# A nanobody against a cyclophilin-like domain from Alteromonadales

A tryptophan is the most distinctive residue of this site. It lies in a strand of the target, a cyclophilin-like domain-containing protein from Alteromonadales, on a surface shared with several tyrosines and charged side chains. The binder was a 116-residue nanobody, numbered here sequentially along its chain, as is the target, with no antibody numbering scheme. Nothing was tested at the bench, and all structures and changes in binding are computed.

Target sequence: MLVIQVGEHTLTADFADNSSAAALQQKLQQGPVTIDMRDYGGMEKVGDLGFTLPRNDEQMDTEAGDIILYLGKAFVIYYDHNSWSLTRLARVNNVSAAEMKRILTGQQLSVTLSLAE

Starting nanobody: QVQLQESGGGLVQPGGSLRLSCAASGDLGSDYDMGWYRQSPGKQRELVATIYDDGGTNHVYSVKGRFTISRENAKNAWYLQMNSLKPEDTGVYYCHARLLFAPPSWGQGTQVTVSS

In silico complex, binder last:
Amino acid sequence: MLVIQVGEHTLTADFADNSSAAALQQKLQQGPVTIDMRDYGGMEKVGDLGFTLPRNDEQMDTEAGDIILYLGKAFVIYYDHNSWSLTRLARVNNVSAAEMKRILTGQQLSVTLSLAE
Amino acid sequence: QVQLQESGGGLVQPGGSLRLSCAASGDLGSDYDMGWYRQSPGKQRELVATIYDDGGTNHVYSVKGRFTISRENAKNAWYLQMNSLKPEDTGVYYCHARLLFAPPSWGQGTQVTVSS
Repeated sequence: MLVIQVGEHTLTADFADNSSAAALQQKLQQGPVTIDMRDYGGMEKVGDLGFTLPRNDEQMDTEAGDIILYLGKAFVIYYDHNSWSLTRLARVNNVSAAEMKRILTGQQLSVTLSLAE
Repeated sequence: QVQLQESGGGLVQPGGSLRLSCAASGDLGSDYDMGWYRQSPGKQRELVATIYDDGGTNHVYSVKGRFTISRENAKNAWYLQMNSLKPEDTGVYYCHARLLFAPPSWGQGTQVTVSS
């Protein structure tokens, strides 16, 4: 299970069943990853993952809680809707859509990725 | 600074055709997607069609079969071919570049008016 630490808030997410999510999981087995993220369009936070993962792009409609890989290099947390060709990494399972928007609204934030024990 | 500029808008009768063009005034880099958006009076800007970095395309349901997004690499230009135009297609059309780690790039818009 993916753990995303955002300030005082802890998000947990279920990994997608694809090679992109598996590769992220393998990277996180080597230690936590911290990402500086910025807002994009009032719907998502985007940051440089720091490494490239395999792409499994599909046309999709996002919703709050979707964890996305964009162009193989960007880590994305959605807190609203978009329609784009994207790779799923995980789905947040412990926070409502309204809480996601409240936690993630703002210009910039830093997140730390890790694996649950 | 990279700027996008649209052209090809105008007044056309229902059922007519227009071809919109978008040109970039600089280097967008290697990792981006391009889209066409439109804004009708009193409404928010909405996506119409996308061409992705791998050449794949997507068109929203209301224009599927009528509009075609394309790219011409030799001219560093993007196009929206609009056929079978309807009055509800009236609006300002913008080209848009979604960049990997930079703010989005938008054009200034070109007016399309479909009227009898």

That tryptophan, the target's Trp84, was initially surrounded by the binder's Asp33, Leu47, Thr50, Tyr52 and Arg98. CDR3 also reached the target's Tyr40 and a patch around Gly47 and Lys73. Each design was made from, and compared with, the best so far, called the baseline.

## Around the target's Trp84 and Tyr70

The first design, D33G/T50V/A102K, came out ahead in the prediction. In CDR1, Asp33 had packed against and hydrogen-bonded to the target's Tyr70 and Trp84, whereas Gly33 made just a backbone hydrogen bond to Tyr70. In CDR2, Val50 kept threonine's contact with Trp84 and added the target's Ser85. In CDR3, Lys102 offered a backbone hydrogen bond to the target's Tyr40, where alanine had made no steady contact.

Framework Tyr37 also joined in against Trp84, although the binder's Asp53 lost its salt bridge to the target's Arg55. Less polar surroundings may suit the tryptophan ring, but no single edit could be credited. All three were carried forward.

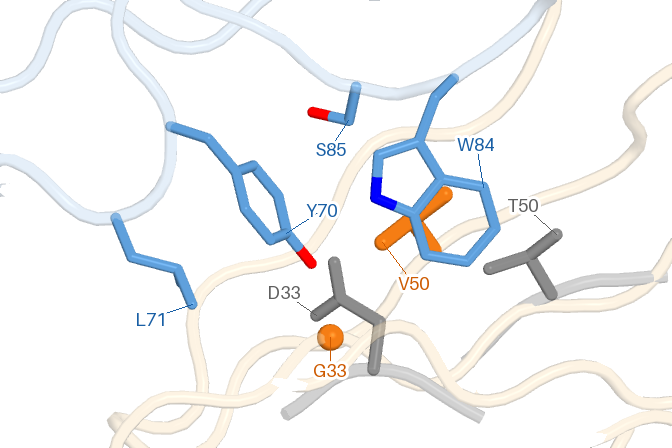
D33G and T50V near the target's Tyr70, Leu71, Trp84 and Ser85, with old side chains in gray, new ones in orange and target residues in blue. These views use one predicted model apiece and draw its polar contacts as dashes; the description keeps to bonds found in a majority of the models.

With Y32D/G33A/P104V, predicted binding was greatly reduced, and the model found no reliable placement for the nanobody. In the baseline, Tyr32 had grazed the target's Tyr70 and Leu71, Gly33 had bonded to Tyr70 through its backbone, and Pro104 had rested on the target's Tyr40. A new charge or an added methyl group may have unsettled CDR1, but the edit in CDR3 could also have been responsible.

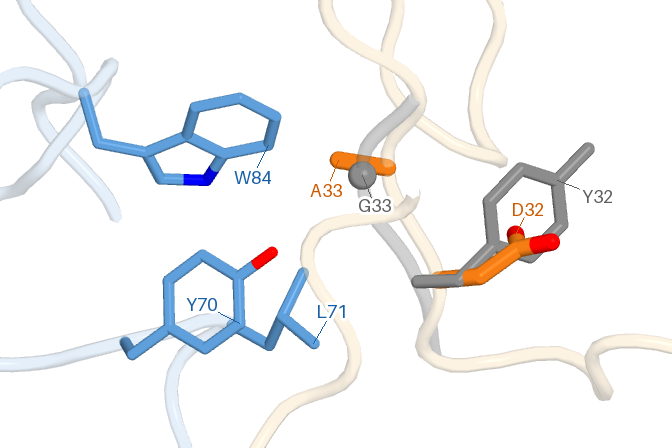
G33A and Y32D laid onto the baseline's pose, beside the target's Tyr70, Leu71 and Trp84.

Y32W left predicted binding essentially unchanged. Like the tyrosine, the larger ring only brushed the target's Tyr70 and Leu71. The binder's Asp31 gained contact with Leu71, and its Asp53 recovered the salt bridge to the target's Arg55, yet these brought no clear advantage. The baseline kept Tyr32.

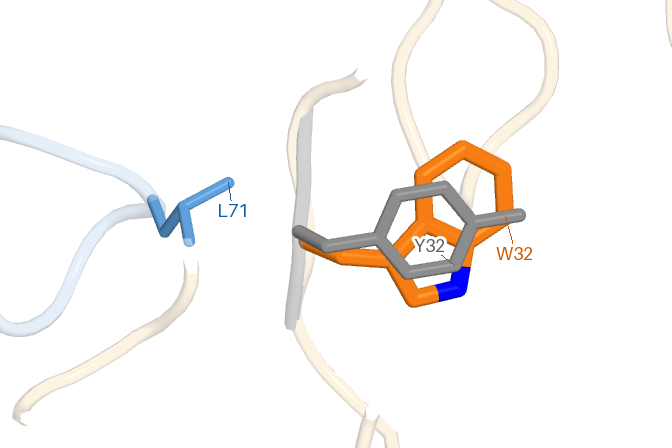
Y32W next to the target's Leu71.

V50Y ranked far worse. Tyrosine retained valine's packing on the target's Trp84 and Ser85 and even added a hydrogen bond to Ser85. Elsewhere, the binder's Tyr52 lost the target's Asp57, its Val60 lost Gln59, and its Phe101 shifted from Val46 toward Lys73. The ring was probably too bulky for a space that had held threonine and valine, displacing neighbors at a cost that the hydrogen bond could not repay.

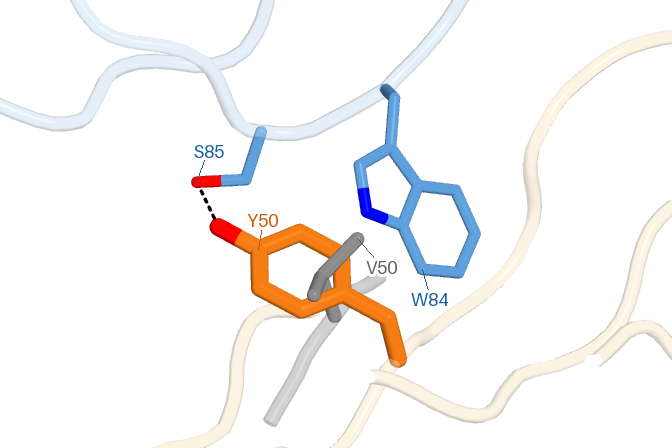
V50Y against the target's Trp84 and Ser85.

## CDR2 and CDR3, from the target's Asp57 to Tyr40

Predicted affinity was much lower for Y32A/Y52D/P103R, which yielded no trustworthy pose. Tyr32 and Pro103 had made only glancing contacts, but Tyr52 had packed on the target's Arg55, Asp57, Tyr70, Leu71 and Ser85 and hydrogen-bonded to Ser85. Aspartate would remove much of that surface and put a negative charge near Asp57. This was a plausible cause, though it was not separated from the other two edits.

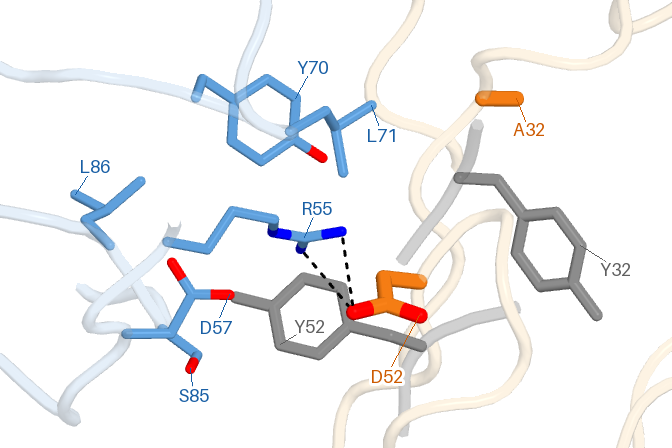
Y52D and Y32A, with the target's Arg55, Asp57, Tyr70, Leu71, Ser85 and Leu86.

P104S ranked about level with the baseline and was not kept. Proline's packing on the target's Tyr40 gave way to a backbone hydrogen bond with the same residue, while the binder's Tyr52 lost touch with the target's Arg55. This end of CDR3 seemed to accept a small polar residue as readily as a rigid ring.

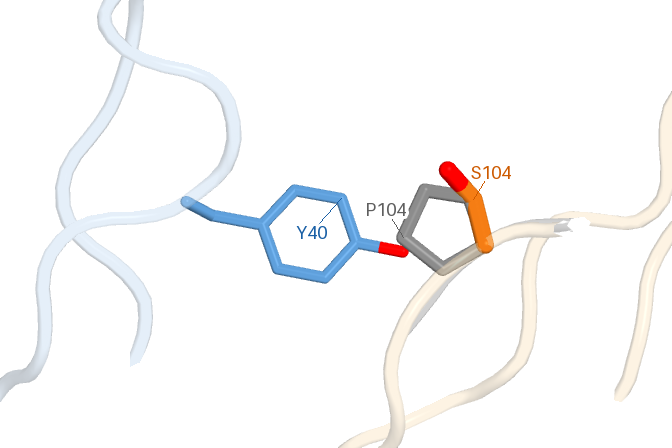
P104S beside the target's Tyr40.

The paired edits L100P/F101L were expected to reduce affinity sharply. Leu100 had spanned the target's Leu71 and Lys73, but proline reached only Leu71. Phe101 had covered the target's Val46, Gly47, Asp48 and Ala74, while leucine held just Gly47 and Asp48, and the backbone hydrogen bond at this position moved from the target's Arg38 to Tyr40. Glycine and alanine leave room for a broad ring to lie close, so lost coverage was a likely cause. Proline may also have constrained the loop.

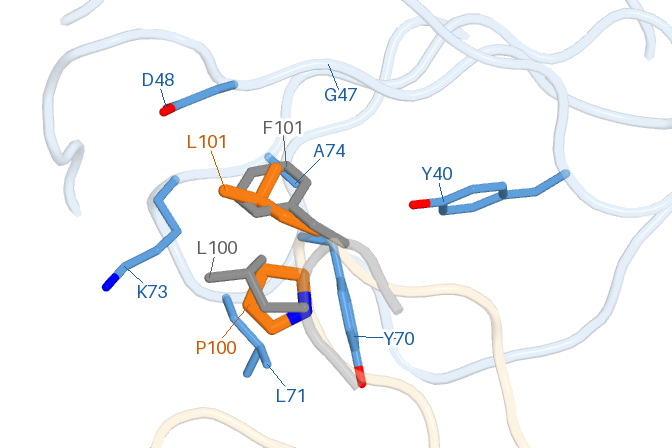
F101L and L100P among the target's Tyr40, Gly47, Asp48, Leu71, Lys73 and Ala74.

Y52L/P104S improved predicted binding by a large margin. Leu52 still packed on the target's Asp57, Leu71 and Ser85, but gave up tyrosine's contacts with Arg55 and Tyr70 and its hydrogen bonds to Ser85. Around it, the binder's Asp53 regained the salt bridge to Arg55 and its Asn58 met the target's Glu58, though its Asp54 came near the like-charged Asp57. Ser104 packed on and hydrogen-bonded to the target's Tyr40, while Lys102 lost its bond there.

Since P104S alone had been neutral, the gain most likely came from Y52L, perhaps because a compact side chain let CDR2 settle better. Both edits entered the baseline.

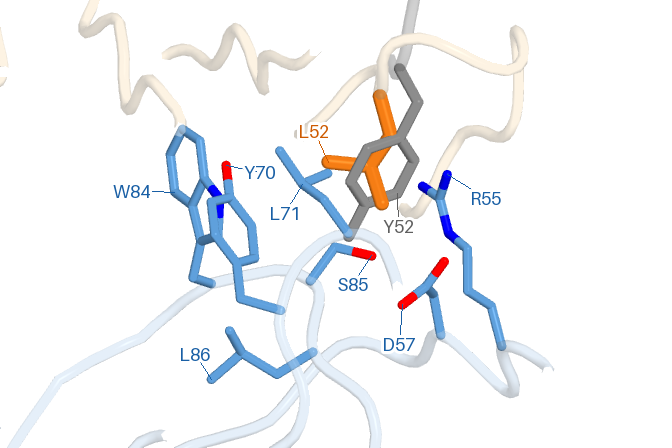
Y52L among the target's Arg55, Asp57, Tyr70, Leu71, Trp84 and Ser85.

## The middle of CDR3 and the edge of CDR1

H96E/R98Y/F101R came out far behind in the prediction, with no dependable pose. His96 had packed on the target's Trp84, and Phe101 on the patch from Val46 to Asp48. Arg98 had lain against the target's Tyr40, Tyr70 and Trp84, forming a salt bridge with Glu44, a hydrogen bond with Tyr78 and a backbone hydrogen bond with Tyr70. The design removed that charge pairing and put charges where two rings had packed, so several explanations were possible.

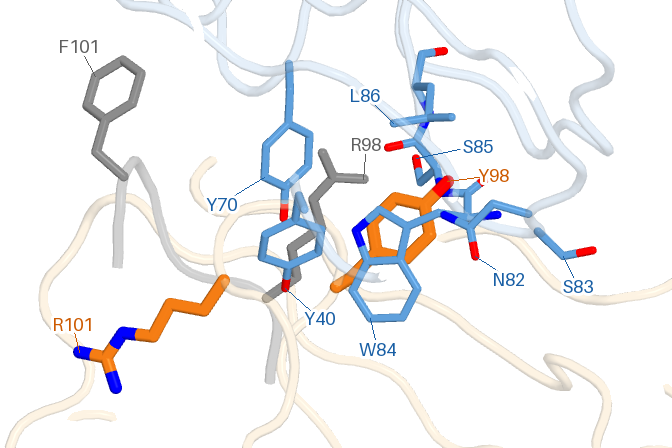
R98Y and F101R laid onto the baseline's pose, with target residues including Tyr40, Tyr70, Asn82 and Trp84.

For Y32L/L100Y/F101Y, predicted affinity was lower. Leu32 remained as marginal a contact as tyrosine had been. Tyr100 packed on the target's Lys73 and Ala74, leaving Leu71, which leucine had covered. Tyr101 made a backbone hydrogen bond to the target's Arg38 but lost phenylalanine's packing on Val46, Gly47, Asp48 and Ala74. The added hydroxyl or the bulkier neighbor may have pushed the ring off its patch, and the baseline stood.

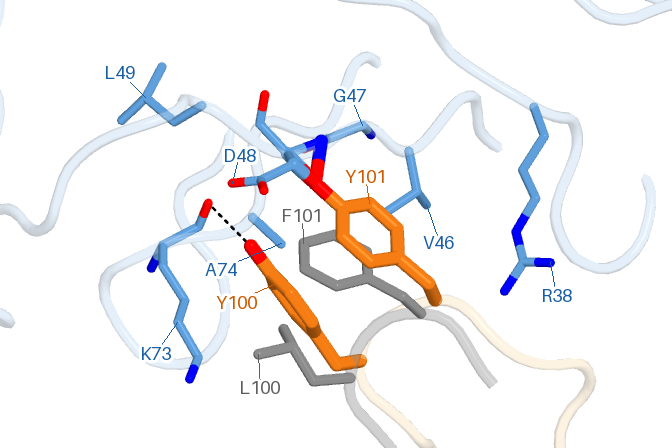
L100Y and F101Y near the target's Arg38, Val46, Gly47, Asp48, Lys73 and Ala74.

Y32W, now made in a baseline containing Leu52 and Ser104, was expected to enhance affinity and was carried forward. Tryptophan again did no more than skim the target's Tyr70 and Leu71, as tyrosine had. The only new contact was between the binder's Asp54 and the target's Arg55, so the contacts did not really explain the gain. An edit that is neutral in one background can rank differently in another.

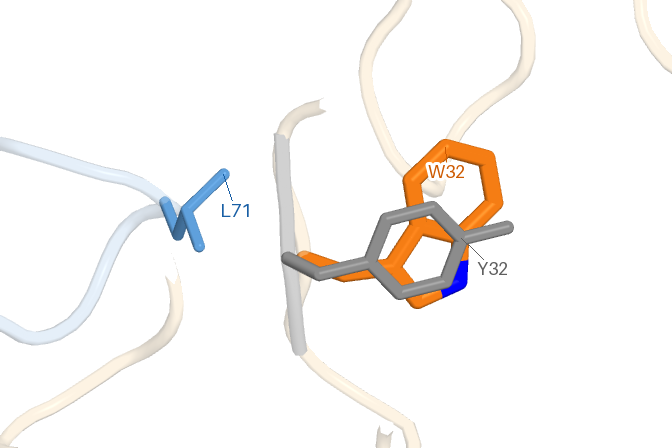
Y32W alongside the target's Leu71.

## Position 98 and the target's Glu44

R98M ranked far worse, and the complex could not be modelled with confidence. Methionine is long and flexible enough to mimic the stem of arginine against the target's Tyr40, Tyr70 and Trp84. It cannot, however, form the salt bridge to Glu44 or donate a hydrogen bond to Tyr78. This single edit suggested that nonpolar packing alone was insufficient here.

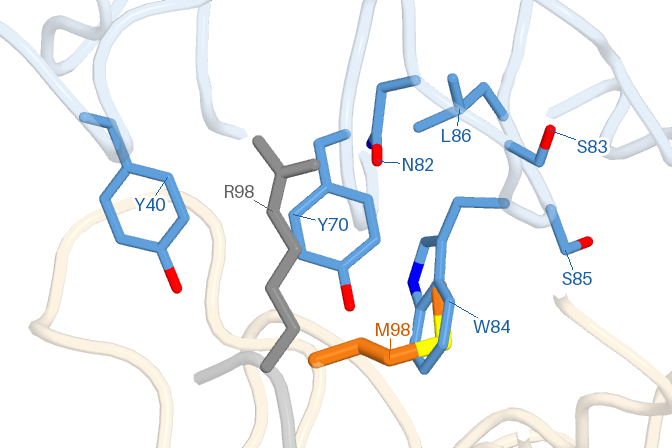
R98M laid onto the baseline's pose, near the target's Tyr40, Tyr70, Asn82 and Trp84.

Predicted binding was also severely reduced by R98P, again without a credible pose. Proline lacks arginine's reach and charge, and it has no backbone NH to donate. Beyond losing the link to the target's Glu44, it may have disturbed the main chain where Arg98 had bonded to the target's Tyr70.

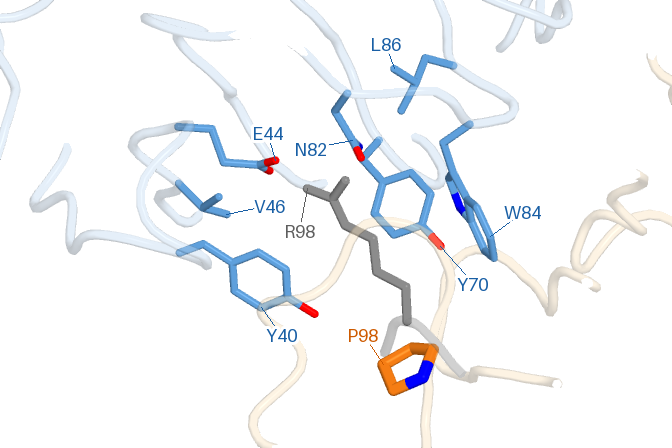
R98P laid onto the baseline's pose, with the target's Tyr40, Glu44, Val46, Tyr70 and Trp84.

R98S fell far behind in the prediction and gave no settled pose. Serine preserves an ordinary backbone and can form hydrogen bonds, but it is uncharged and probably too short to reach the target's Glu44 or Tyr78. Together, these replacements pointed to a need for both length and positive charge. Arginine supplies both, and its flat guanidinium group suits aromatic surroundings. Arg98 stayed.

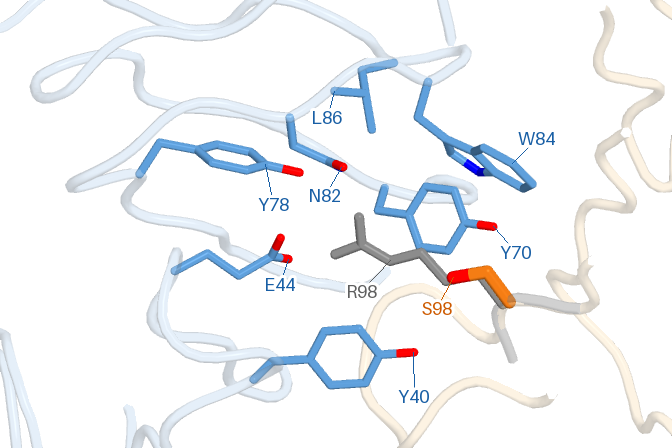
R98S laid onto the baseline's pose, with the target's Tyr40, Glu44, Tyr70, Tyr78 and Trp84.

## CDR2 and CDR1 along the target's Ser85 and Leu71

L52F ranked worse than the baseline. Phenylalanine kept leucine's contacts with the target's Asp57, Leu71 and Ser85 and added Tyr70. However, the binder's Asp54 no longer packed on the target's Arg55, and its Asn58 left Glu58. The ring seemed to gain contact for itself at the expense of the surrounding loop, even though Asp54 also moved away from the like-charged Asp57.

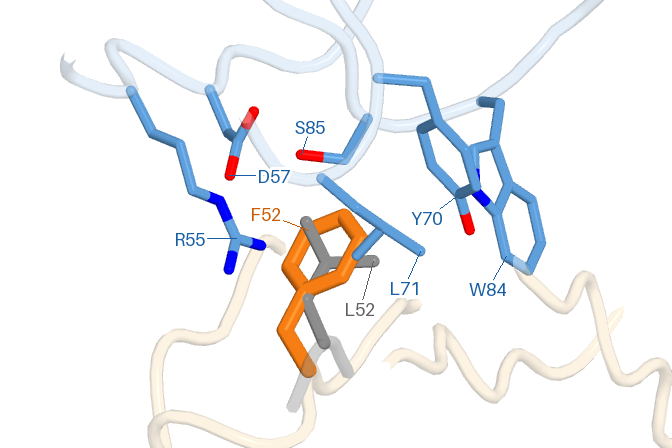
L52F among the target's Arg55, Asp57, Tyr70, Leu71, Trp84 and Ser85.

The reversion L52Y gave much lower predicted affinity. Tyrosine restored the packing on the target's Tyr70 and the hydrogen bonds to Ser85, but cost the same neighboring contacts as phenylalanine. This supported Y52L as the source of the earlier gain. Aromatic bulk appeared to fit poorly here, and the hydroxyl apparently made matters worse despite its bonds. Leu52 was retained.

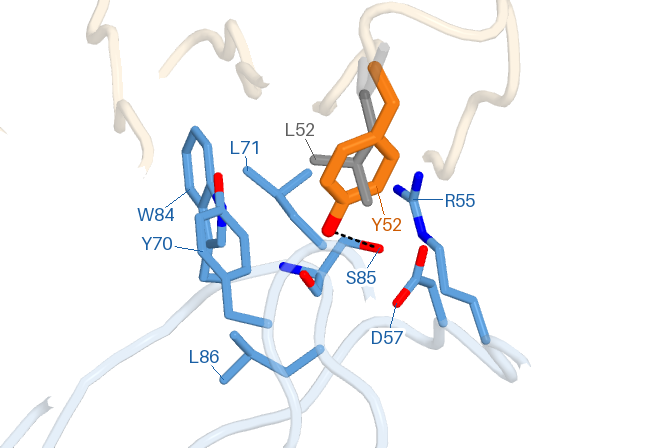
L52Y with the target's Arg55, Asp57, Tyr70, Leu71, Ser85 and Leu86.

With N58Q/L100M, predicted binding was about the same. Asn58 had hydrogen-bonded to the target's Ser85 and the backbone of Gln59. The longer glutamine bonded to the backbone of Asp57 instead and packed on Ser85, while still lying against Glu58 and Gln59. Met100 kept leucine's contacts with the target's Leu71 and Lys73 and added Ala74. These conservative edits seemed to be tolerated together, but neither was adopted.

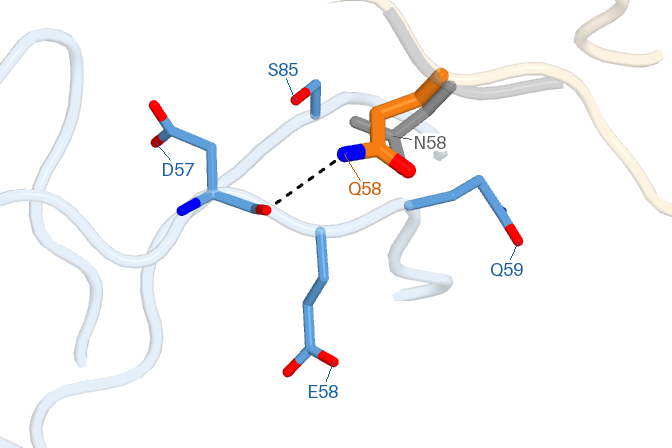
N58Q beside the target's Asp57, Glu58, Gln59 and Ser85.

G33I was expected to reduce affinity greatly, and no convincing pose emerged. Gly33 had sat in light contact with the target's Tyr70, Leu71 and Trp84. A bulky, β-branched side chain may have crowded these residues or strained CDR1. The starting design had accommodated aspartate here, so the result did not show that every side chain was excluded.

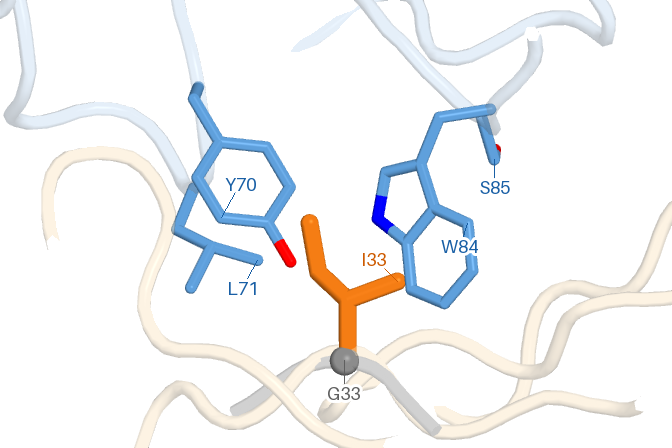
G33I laid onto the baseline's pose, near the target's Tyr70, Leu71, Trp84 and Ser85.

## The whole interface

The best design overall carried Y32W/D33G/T50V/Y52L/A102K/P104S. It ranked far better than the starting nanobody, and its interface was predicted with confidence.

Final nanobody: QVQLQESGGGLVQPGGSLRLSCAASGDLGSDWGMGWYRQSPGKQRELVAVILDDGGTNHVYSVKGRFTISRENAKNAWYLQMNSLKPEDTGVYYCHARLLFKPSSWGQGTQVTVSS

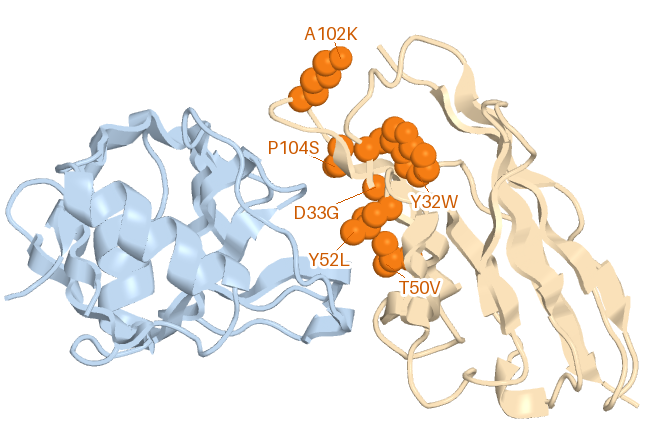
The final complex, with the target in pale blue, the binder in pale orange and side chains that differ from the start as orange spheres.

The predictions favor a binder built around Arg98, whose long, positive side chain lies among the target's Tyr40, Tyr70 and Trp84 and pairs with Glu44. Around Trp84 and Ser85, they favor compact residues: Gly33, Val50 and especially Leu52, supported by Tyr37, Leu47 and His96. In CDR3, the preferred arrangement has Phe101 over the target's Val46, Gly47, Asp48 and Ala74, with leucine or a similar flexible nonpolar residue at position 100.

At the rim, the best model pairs the binder's Asp31 with the target's Lys73, and its Asp53 and Asp54 with Arg55, although these positions were never edited. Positions 58 and 104 appear more permissive, and tryptophan at 32 was favored only once Leu52 and Ser104 were present. The predictions argue against methionine, proline or serine at 98, tyrosine at 50, aromatic rings at 52 and branched bulk at 33. On this surface, an extra hydrogen bond was no reason to accept a side chain that cost its neighbors their contacts.